The target is a heavy metal transporter from Methanocella.

Target sequence: MSAEQKKVVMVIEGMHCGHCAETIRDGLKKVPGVVDAEVIYTTGKSRVTYDAGAAQVDDLVKAIQDMGYKVKEIRQ

Starting antibody Fv, with heavy (HC) and light (LC) chains each numbered sequentially: VH: QVKLQQSGAEFVKAGASVKLSCKTSGYTSDYRNIHWVKQSPGQGLEWIGEIQIYFGETNYNQKFKGKATLTVDKSSSTAYMHLNSLTSEDSAVYYCTSRQFGRWSWGQGTTVTVSS VL: DIELTQSPLSLPVSLGDQASISCTSSQSLVYSNGTSYLHWYLQKPGQSPKLLIYTVSNRASGVPDRFSGSGSGTDFTLKISRVEAADLGIYFCSQFFRNSMTFGGGTKLEIK

Predicted starting complex, target first:
């Protein structure tokens, strides 16, 4: 039986190429509780699916900050 | 360094209402939830519900729907719990608790004593 | 709701004894990453619950290594290798699975 999954969209500053998007996507996927991450450099948006019991949105924000980027906006 | 500071003890008559507060500090962001927990004398811990600080989204234990109302002031990182129509069964210690990076911290608790 | 059942409800000990406390979940607590997210607290008289063990087996900051946690899925155990006076109080297991938090009924660790 799986944990409840939630989705969040984060708008990320400083993402100017596909290489940045790949770096952010790969880093987000390493966060415990993240099931999937999609990152689009042209819009600066990330869409993250995560297990609510294992991760919380501030965990995701910290991962982005640790990679050297800033979160401009979060949408649920 | 994370702190949850709760409001002082409440001594109230049956039928009245009370509003408890939980001010948080030392957290890295507002994208987190504050949970409320009841501990009655001689009983265990019961989860009342949670509220997300930034969005104000709530999630209640069904047992406490209609009894408890959760609100938040984002600018002060303070959560509130309103308890209505108090009875002796509401006499308890009420805690707030919040998770940061997988670790839970608890406030000191607020004792509510309901007299007839 | 996921029920957590603790055993025993009262655990009388002598100082220096080993103690073992069980927590059983009505449903599996295994998350998509294969980890069970079950936590242990100690509540001393007049105090709020304090985190001892998070995620089954990890000691919180400042918790002595005589405390250990184990288990997975539905069955979890907290062990204290040598009970000290500071360990007396009520122990709770806790989980936050499926957007609902529940606690075990508590185990009172007390002197014989």
């Amino acid at each position: 039986m799986s944990a409840e999954q939630k989705k969040v969209v984060m708008v990320i500053e400083g993402m100017h190429c596909g290489h940045c998007a790949e770096t952010i996507r790969d880093g987000l996927k390493k966060v415990p509780g993240v099931v999937d991450a999609e990152v689009i450099y042209t819009t600066g948006k990330s869409r993250v699916t995560y297990d609510a019991g294992a991760a919380q949105v501030d965990d995701l924000v910290k991962a982005i900050q640790d990679m050297g980027y800033k979160v401009k906006e979060i949408r649920q | 360094q994370v702190k949850l500071q709760q409001s002082g003890a409440e001594f109230v008559k049956a039928g009245a209402s009370v509003k408890l507060s939980c001010k948080t500090s030392g957290y890295t962001s507002d994208y987190r939830n504050i949970h409320w927990v009841k501990q009655s004398p001689g009983q265990g811990l019961e989860w009342i519900g949670e509220i997300q600080i930034y969005f104000g989204e709530t999630n209640y234990n069904q047992k406490f729907k209609g009894k408890a109302t959760l609100t938040v002031d984002k600018s002060s990182s303070t959560a509130y719990m309103h308890l209505n129509s108090l009875t002796s069964e509401d006499s308890a210690v009420y805690y707030c608790t919040s998770r940061q990076f997988g670790r839970w911290s608890w406030g000191q608790g607020t004792t509510v004593t309901v007299s007839s | 709701d996921i029920e957590l059942t603790q055993s025993p409800l009262s655990l009388p000990v002598s100082l220096g004894d080993q103690a073992s406390i069980s927590c059983t979940s009505s449903q599996s607590l295994v998350y998509s990453n294969g980890t069970s997210y079950l936590h242990w607290y100690l509540q001393k008289p007049g105090q709020s619950p304090k985190l001892l063990i998070y995620t089954v087996s990890n000691r919180a900051s400042g918790v002595p290594d005589r405390f250990s946690g184990s288990g997975s899925g539905t069955d979890f155990t907290l062990k204290i290798s040598r009970v000290e006076a500071a360990d007396l109080g009520i122990y709770f297991c806790s989980q936050f699975f499926r957007n609902s938090m529940t606690f075990g009924g508590g185990t009172k660790l007390e002197i014989k």

All structures and binding effects described here are computed estimates and would need to be confirmed by experiment.

## Design 1: HC F101Q

HC F101Q performs about as well in silico as the starting design, which remains the baseline. The phenylalanine, in CDR-H3, lies against target helix residues D58, D59 and K62. Glutamine keeps the K62 contact and hydrogen-bonds to D59 through its backbone. Elsewhere, HC T28 reaches target K62 and HC S29 bonds to target D58, while HC Y31 loses its D58 packing. These gains and losses may cancel.

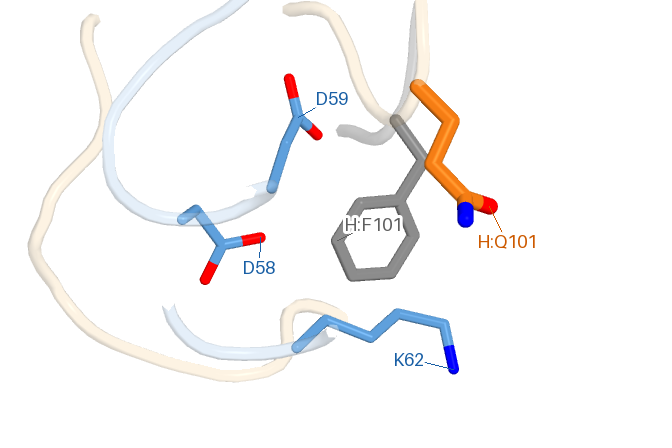
HC F101Q beside target D58, D59 and K62, with the old side chain gray, the new one orange and target residues blue. These views use one predicted model apiece and draw its polar contacts as dashes; only those that persist from model to model count as bonds in the text.

## Design 2: HC S29D

HC S29D is computed to be strongly unfavorable. The CDR-H1 serine only grazes target D58, and the variant cannot be reliably placed on the target. Repulsion between the new carboxylate and D58 is a plausible cause.

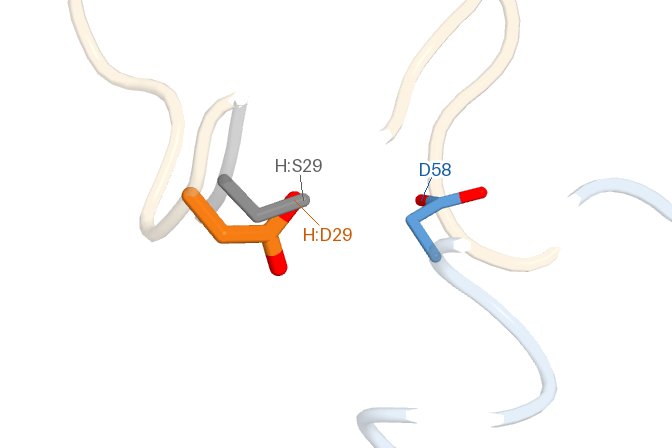
HC S29D near target D58.

## Design 3: LC Y37F

The predicted effect of LC Y37F is neutral, and the baseline is unchanged. Either ring at this CDR-L1 position rests on target A54, and the variant adds a hydrogen bond from the HC N33 backbone to target Q56. The tyrosine hydroxyl appears dispensable.

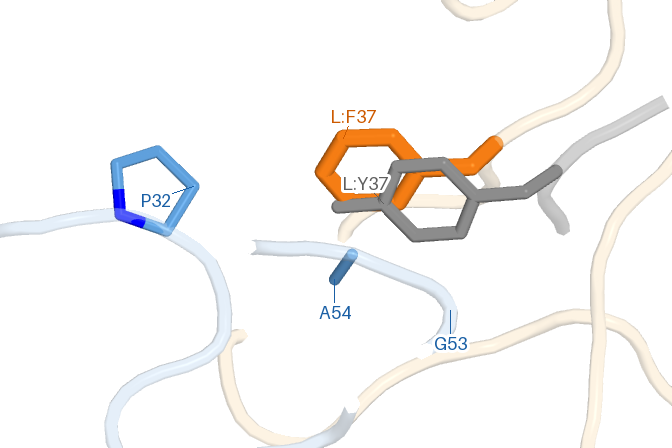
LC Y37F with target P32, G53 and A54.

## Design 4: HC R99L and HC F101D

Together, HC R99L and HC F101D greatly underperform the baseline in silico. No dependable binding mode emerges, so any explanation rests on the earlier contacts. The CDR-H3 arginine donates hydrogen bonds to the backbone of target A52 and G53, which a leucine side chain cannot do. Aspartate, meanwhile, would put a negative charge where the phenylalanine meets target D58 and D59. Either substitution could be responsible.

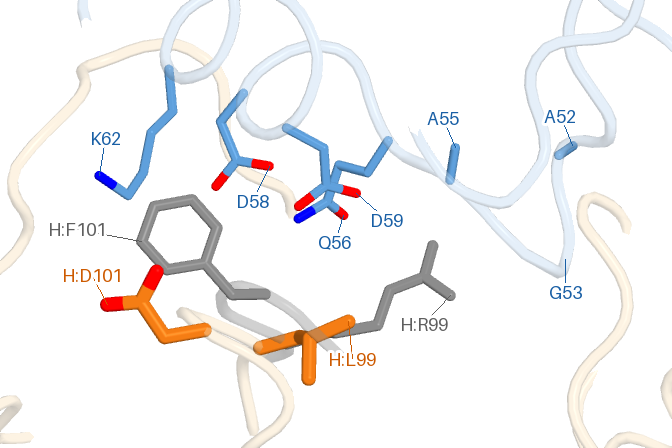
HC R99L and HC F101D laid onto the baseline pose, near target A52, G53, Q56, D58, D59 and K62.

## Design 5: HC Q100P and LC Y37W

Pairing HC Q100P with LC Y37W has a negative predicted effect. In the baseline, the CDR-H3 glutamine brushes target D58 and the tyrosine sits against target A54; the variant's placement is uncertain. Proline may distort the loop, or tryptophan may be too bulky for a site that accepts tyrosine and phenylalanine.

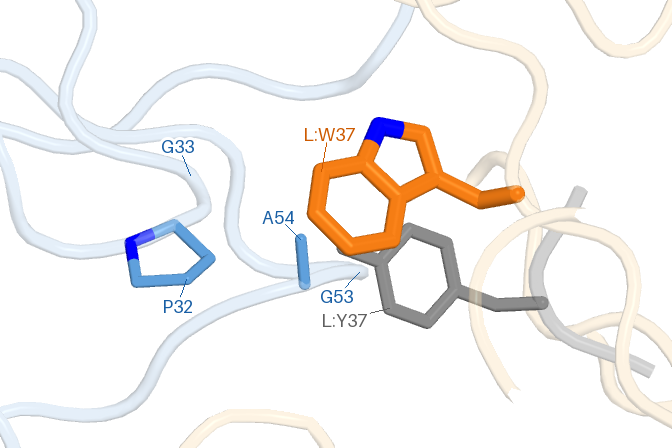
LC Y37W beside target P32, G33, G53 and A54.

## Design 6: HC Y31R and HC R32G

The combination of HC Y31R and HC R32G is computed to be highly unfavorable. The CDR-H1 tyrosine nestles against target V57, D58 and I74 and shares a main-chain hydrogen bond with D58, whereas HC R32 only skims target Q56 and D58. The variant yields no trustworthy complex. A charge probably suits the nonpolar patch poorly, and glycine may loosen the loop, but their effects cannot be separated here.

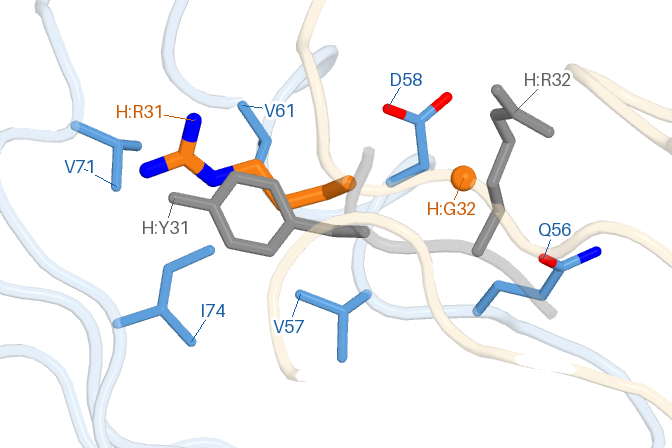
HC Y31R and HC R32G with target Q56, V57, D58, V61 and I74.

## Design 7: LC N33D and LC F97S

With LC N33D and LC F97S, the antibody underperforms by a wide margin in silico, and its position on the target is unresolved. The CDR-L1 asparagine makes marginal contact with target P32 and G33, and the CDR-L3 phenylalanine covers target A3. Serine would give up that nonpolar packing, while aspartate might introduce an unpaired charge.

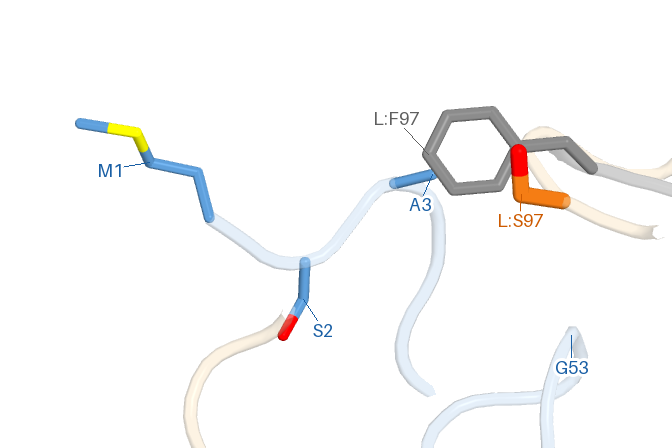
LC F97S near target M1, S2, A3 and G53.

## Design 8: LC Y31A

LC Y31A is computed to be roughly neutral and is not carried forward. The CDR-L1 ring lies over target G53 and A54, whereas alanine scarcely reaches target D51. Despite its size, the ring seems to contribute little in this baseline.

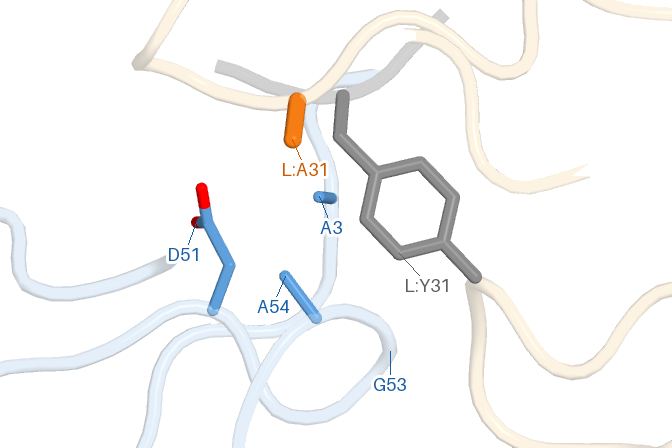
LC Y31A with target A3, D51, G53 and A54.

## Design 9: HC Y31K

For HC Y31K, the predicted effect is strongly negative. The tyrosine's fit against target V57, D58 and I74 gives way to an ill-defined complex. This single substitution suggests, consistent with design 6, that the site prefers a broad aromatic surface to a flexible cation, even with acidic D58 nearby.

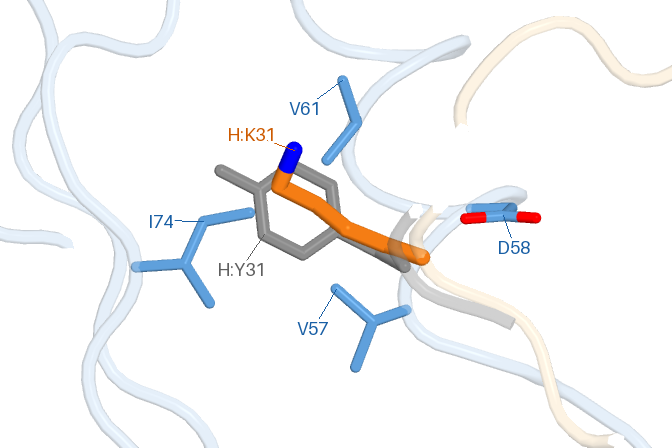
HC Y31K among target V57, D58, V61 and I74.

## Design 10: HC T28N

HC T28N outperforms the starting design in silico and becomes the baseline. The CDR-H1 threonine has no persistent target contact, but asparagine hydrogen-bonds to target helix residue Q65. Neighboring HC Y27 now also packs against and bonds to Q65, and HC R32 gains packing on target D58 as HC F101 loses it. The amide's longer reach probably helps anchor the loop further along the helix.

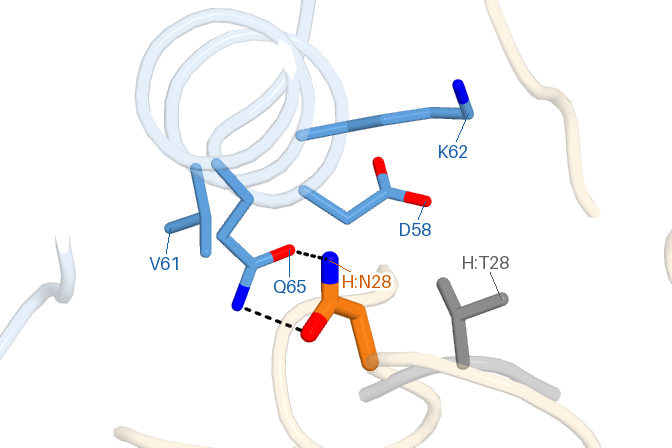
HC T28N beside target D58, V61, K62 and Q65.

## Design 11: HC Y54L

Against the new baseline, HC Y54L is computed to be very unfavorable. Both side chains at this CDR-H2 position contact target I74, and the HC N33 backbone gains a hydrogen bond to target Q56. The contacts therefore do not explain the loss, although the ring's flat shape or its hydroxyl may matter.

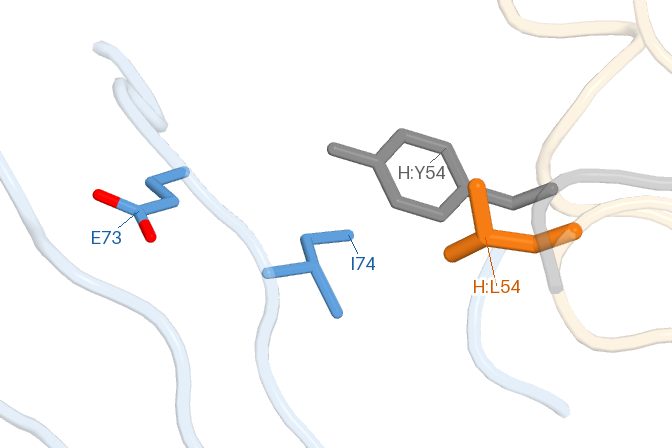
HC Y54L near target E73 and I74.

## Design 12: HC N33I

HC N33I has a large negative predicted effect. This CDR-H1 asparagine makes only glancing contact with target Q56, yet the variant has no reliable bound arrangement. The branched, nonpolar isoleucine may disturb the loop that presents HC Y31.

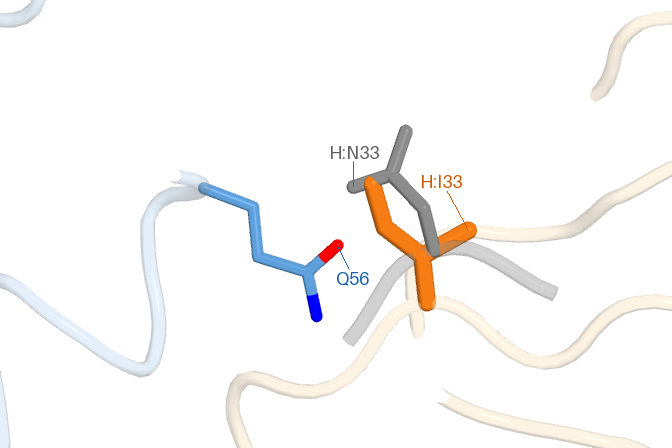
HC N33I next to target Q56.

## Design 13: HC F101Q

Made alongside the retained HC T28N, HC F101Q is computed to be favorable and joins the baseline. Phenylalanine leans on target D59 and K62 and bonds to D59 through its backbone. Glutamine keeps the K62 packing and offers D59 a side-chain hydrogen bond, a reasonable match for this charged surface. The contrast with design 1 may arise because the ring has already lost its contact with target D58, leaving less to sacrifice.

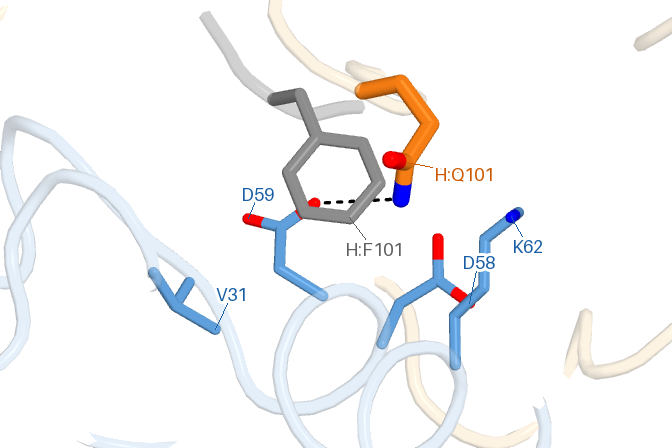
HC F101Q with target D58, D59 and K62.

## Design 14: HC R32K and LC F96Y

The predicted effect of HC R32K with LC F96Y is positive, and both are carried forward. Lysine preserves the arginine's packing and salt bridge with target D58 and adds contact with target Q56, against which HC R99 now also packs. In CDR-L3, tyrosine extends the phenylalanine's footprint from target G53 to A52 as well. Either or both may improve the fit around this target loop.

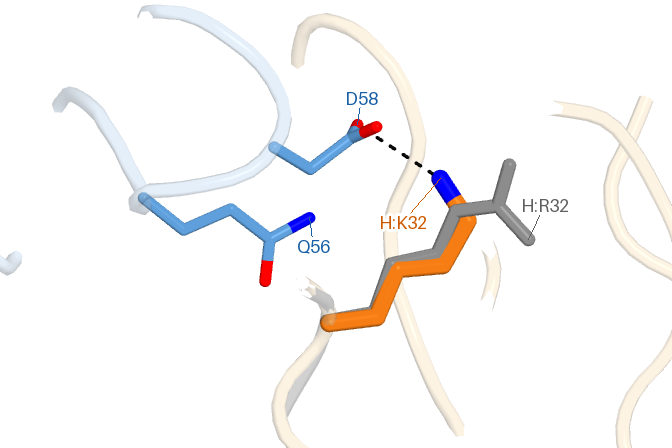
HC R32K beside target Q56 and D58.

## Design 15: HC R99M and LC R98H

HC R99M combined with LC R98H severely underperforms the baseline in silico. Methionine lies along target A54, A55 and Q56 but cannot reproduce the arginine's hydrogen bonds to the backbone of target A52, G53 and A55. HC Y31 also loses its packing on target V57 and its main-chain bond to D58, while HC N33 engages target Q56 by side chain instead of backbone. In CDR-L3, histidine trades contact with target M1 for a bond to the S2 backbone. Loss of the HC R99 guanidinium is a plausible cause here and in design 4, though neither isolates it.

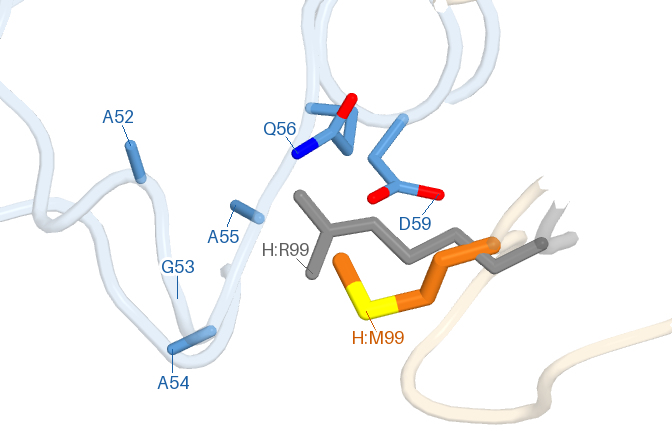
HC R99M along target A52, G53, A54, A55 and Q56.

## Design 16: HC N28R

HC N28R is computed to be far less favorable than the baseline. Arginine abandons the asparagine's bond to target Q65, packs against target D58 and K62, and forms salt bridges with D58 and D59. HC S29 gains a bond to target D58, but HC K32 stops packing there and HC Y27 releases target Q65. The new salt bridges apparently cannot offset these losses and the nearby positive charge of target K62.

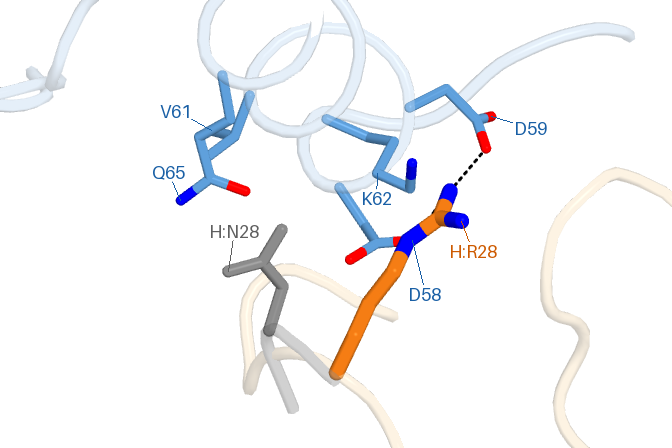
HC N28R with target D58, D59, K62 and Q65.

## Final design and target preferences

The best overall is design 14, which carries HC T28N, HC R32K, HC F101Q and LC F96Y. It greatly outperforms the starting antibody in silico, and its interface is predicted with confidence.

Final sequence: VH: QVKLQQSGAEFVKAGASVKLSCKTSGYNSDYKNIHWVKQSPGQGLEWIGEIQIYFGETNYNQKFKGKATLTVDKSSSTAYMHLNSLTSEDSAVYYCTSRQQGRWSWGQGTTVTVSS VL: DIELTQSPLSLPVSLGDQASISCTSSQSLVYSNGTSYLHWYLQKPGQSPKLLIYTVSNRASGVPDRFSGSGSGTDFTLKISRVEAADLGIYFCSQYFRNSMTFGGGTKLEIK

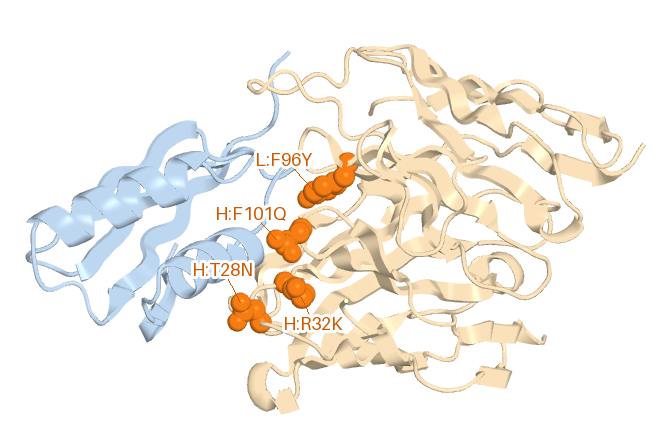
The whole final complex, with the target pale blue, the binder pale orange and side chains that differ from the start as orange spheres.

The predictions favor aromatic residues on the target's nonpolar patch: HC Y31 against target V57, V61 and I74, with HC Y54 and the unvaried HC F55 also meeting I74. Along the target helix they favor neutral amides, with HC N28 bonding to Q65 and, in that background, HC Q101 beside D59 and K62. A cation at HC position 32 pairs with target D58. The target loop from A52 to Q56 is held by hydrogen bonds from HC R99 and bordered by aromatics including LC Y96, although the LC Y31 ring and LC Y37 hydroxyl appear dispensable in the starting design.

The predictions disfavor cations at HC positions 28 and 31, aspartate at HC 29, isoleucine at HC 33 and leucine at HC 54. Paired substitutions argue more tentatively against removing the donors of HC R99 or the ring of LC F97. Overall, they favor preserving the heavy chain's aromatic packing and adding well-placed hydrogen bonds over simply adding charge opposite the target's aspartates.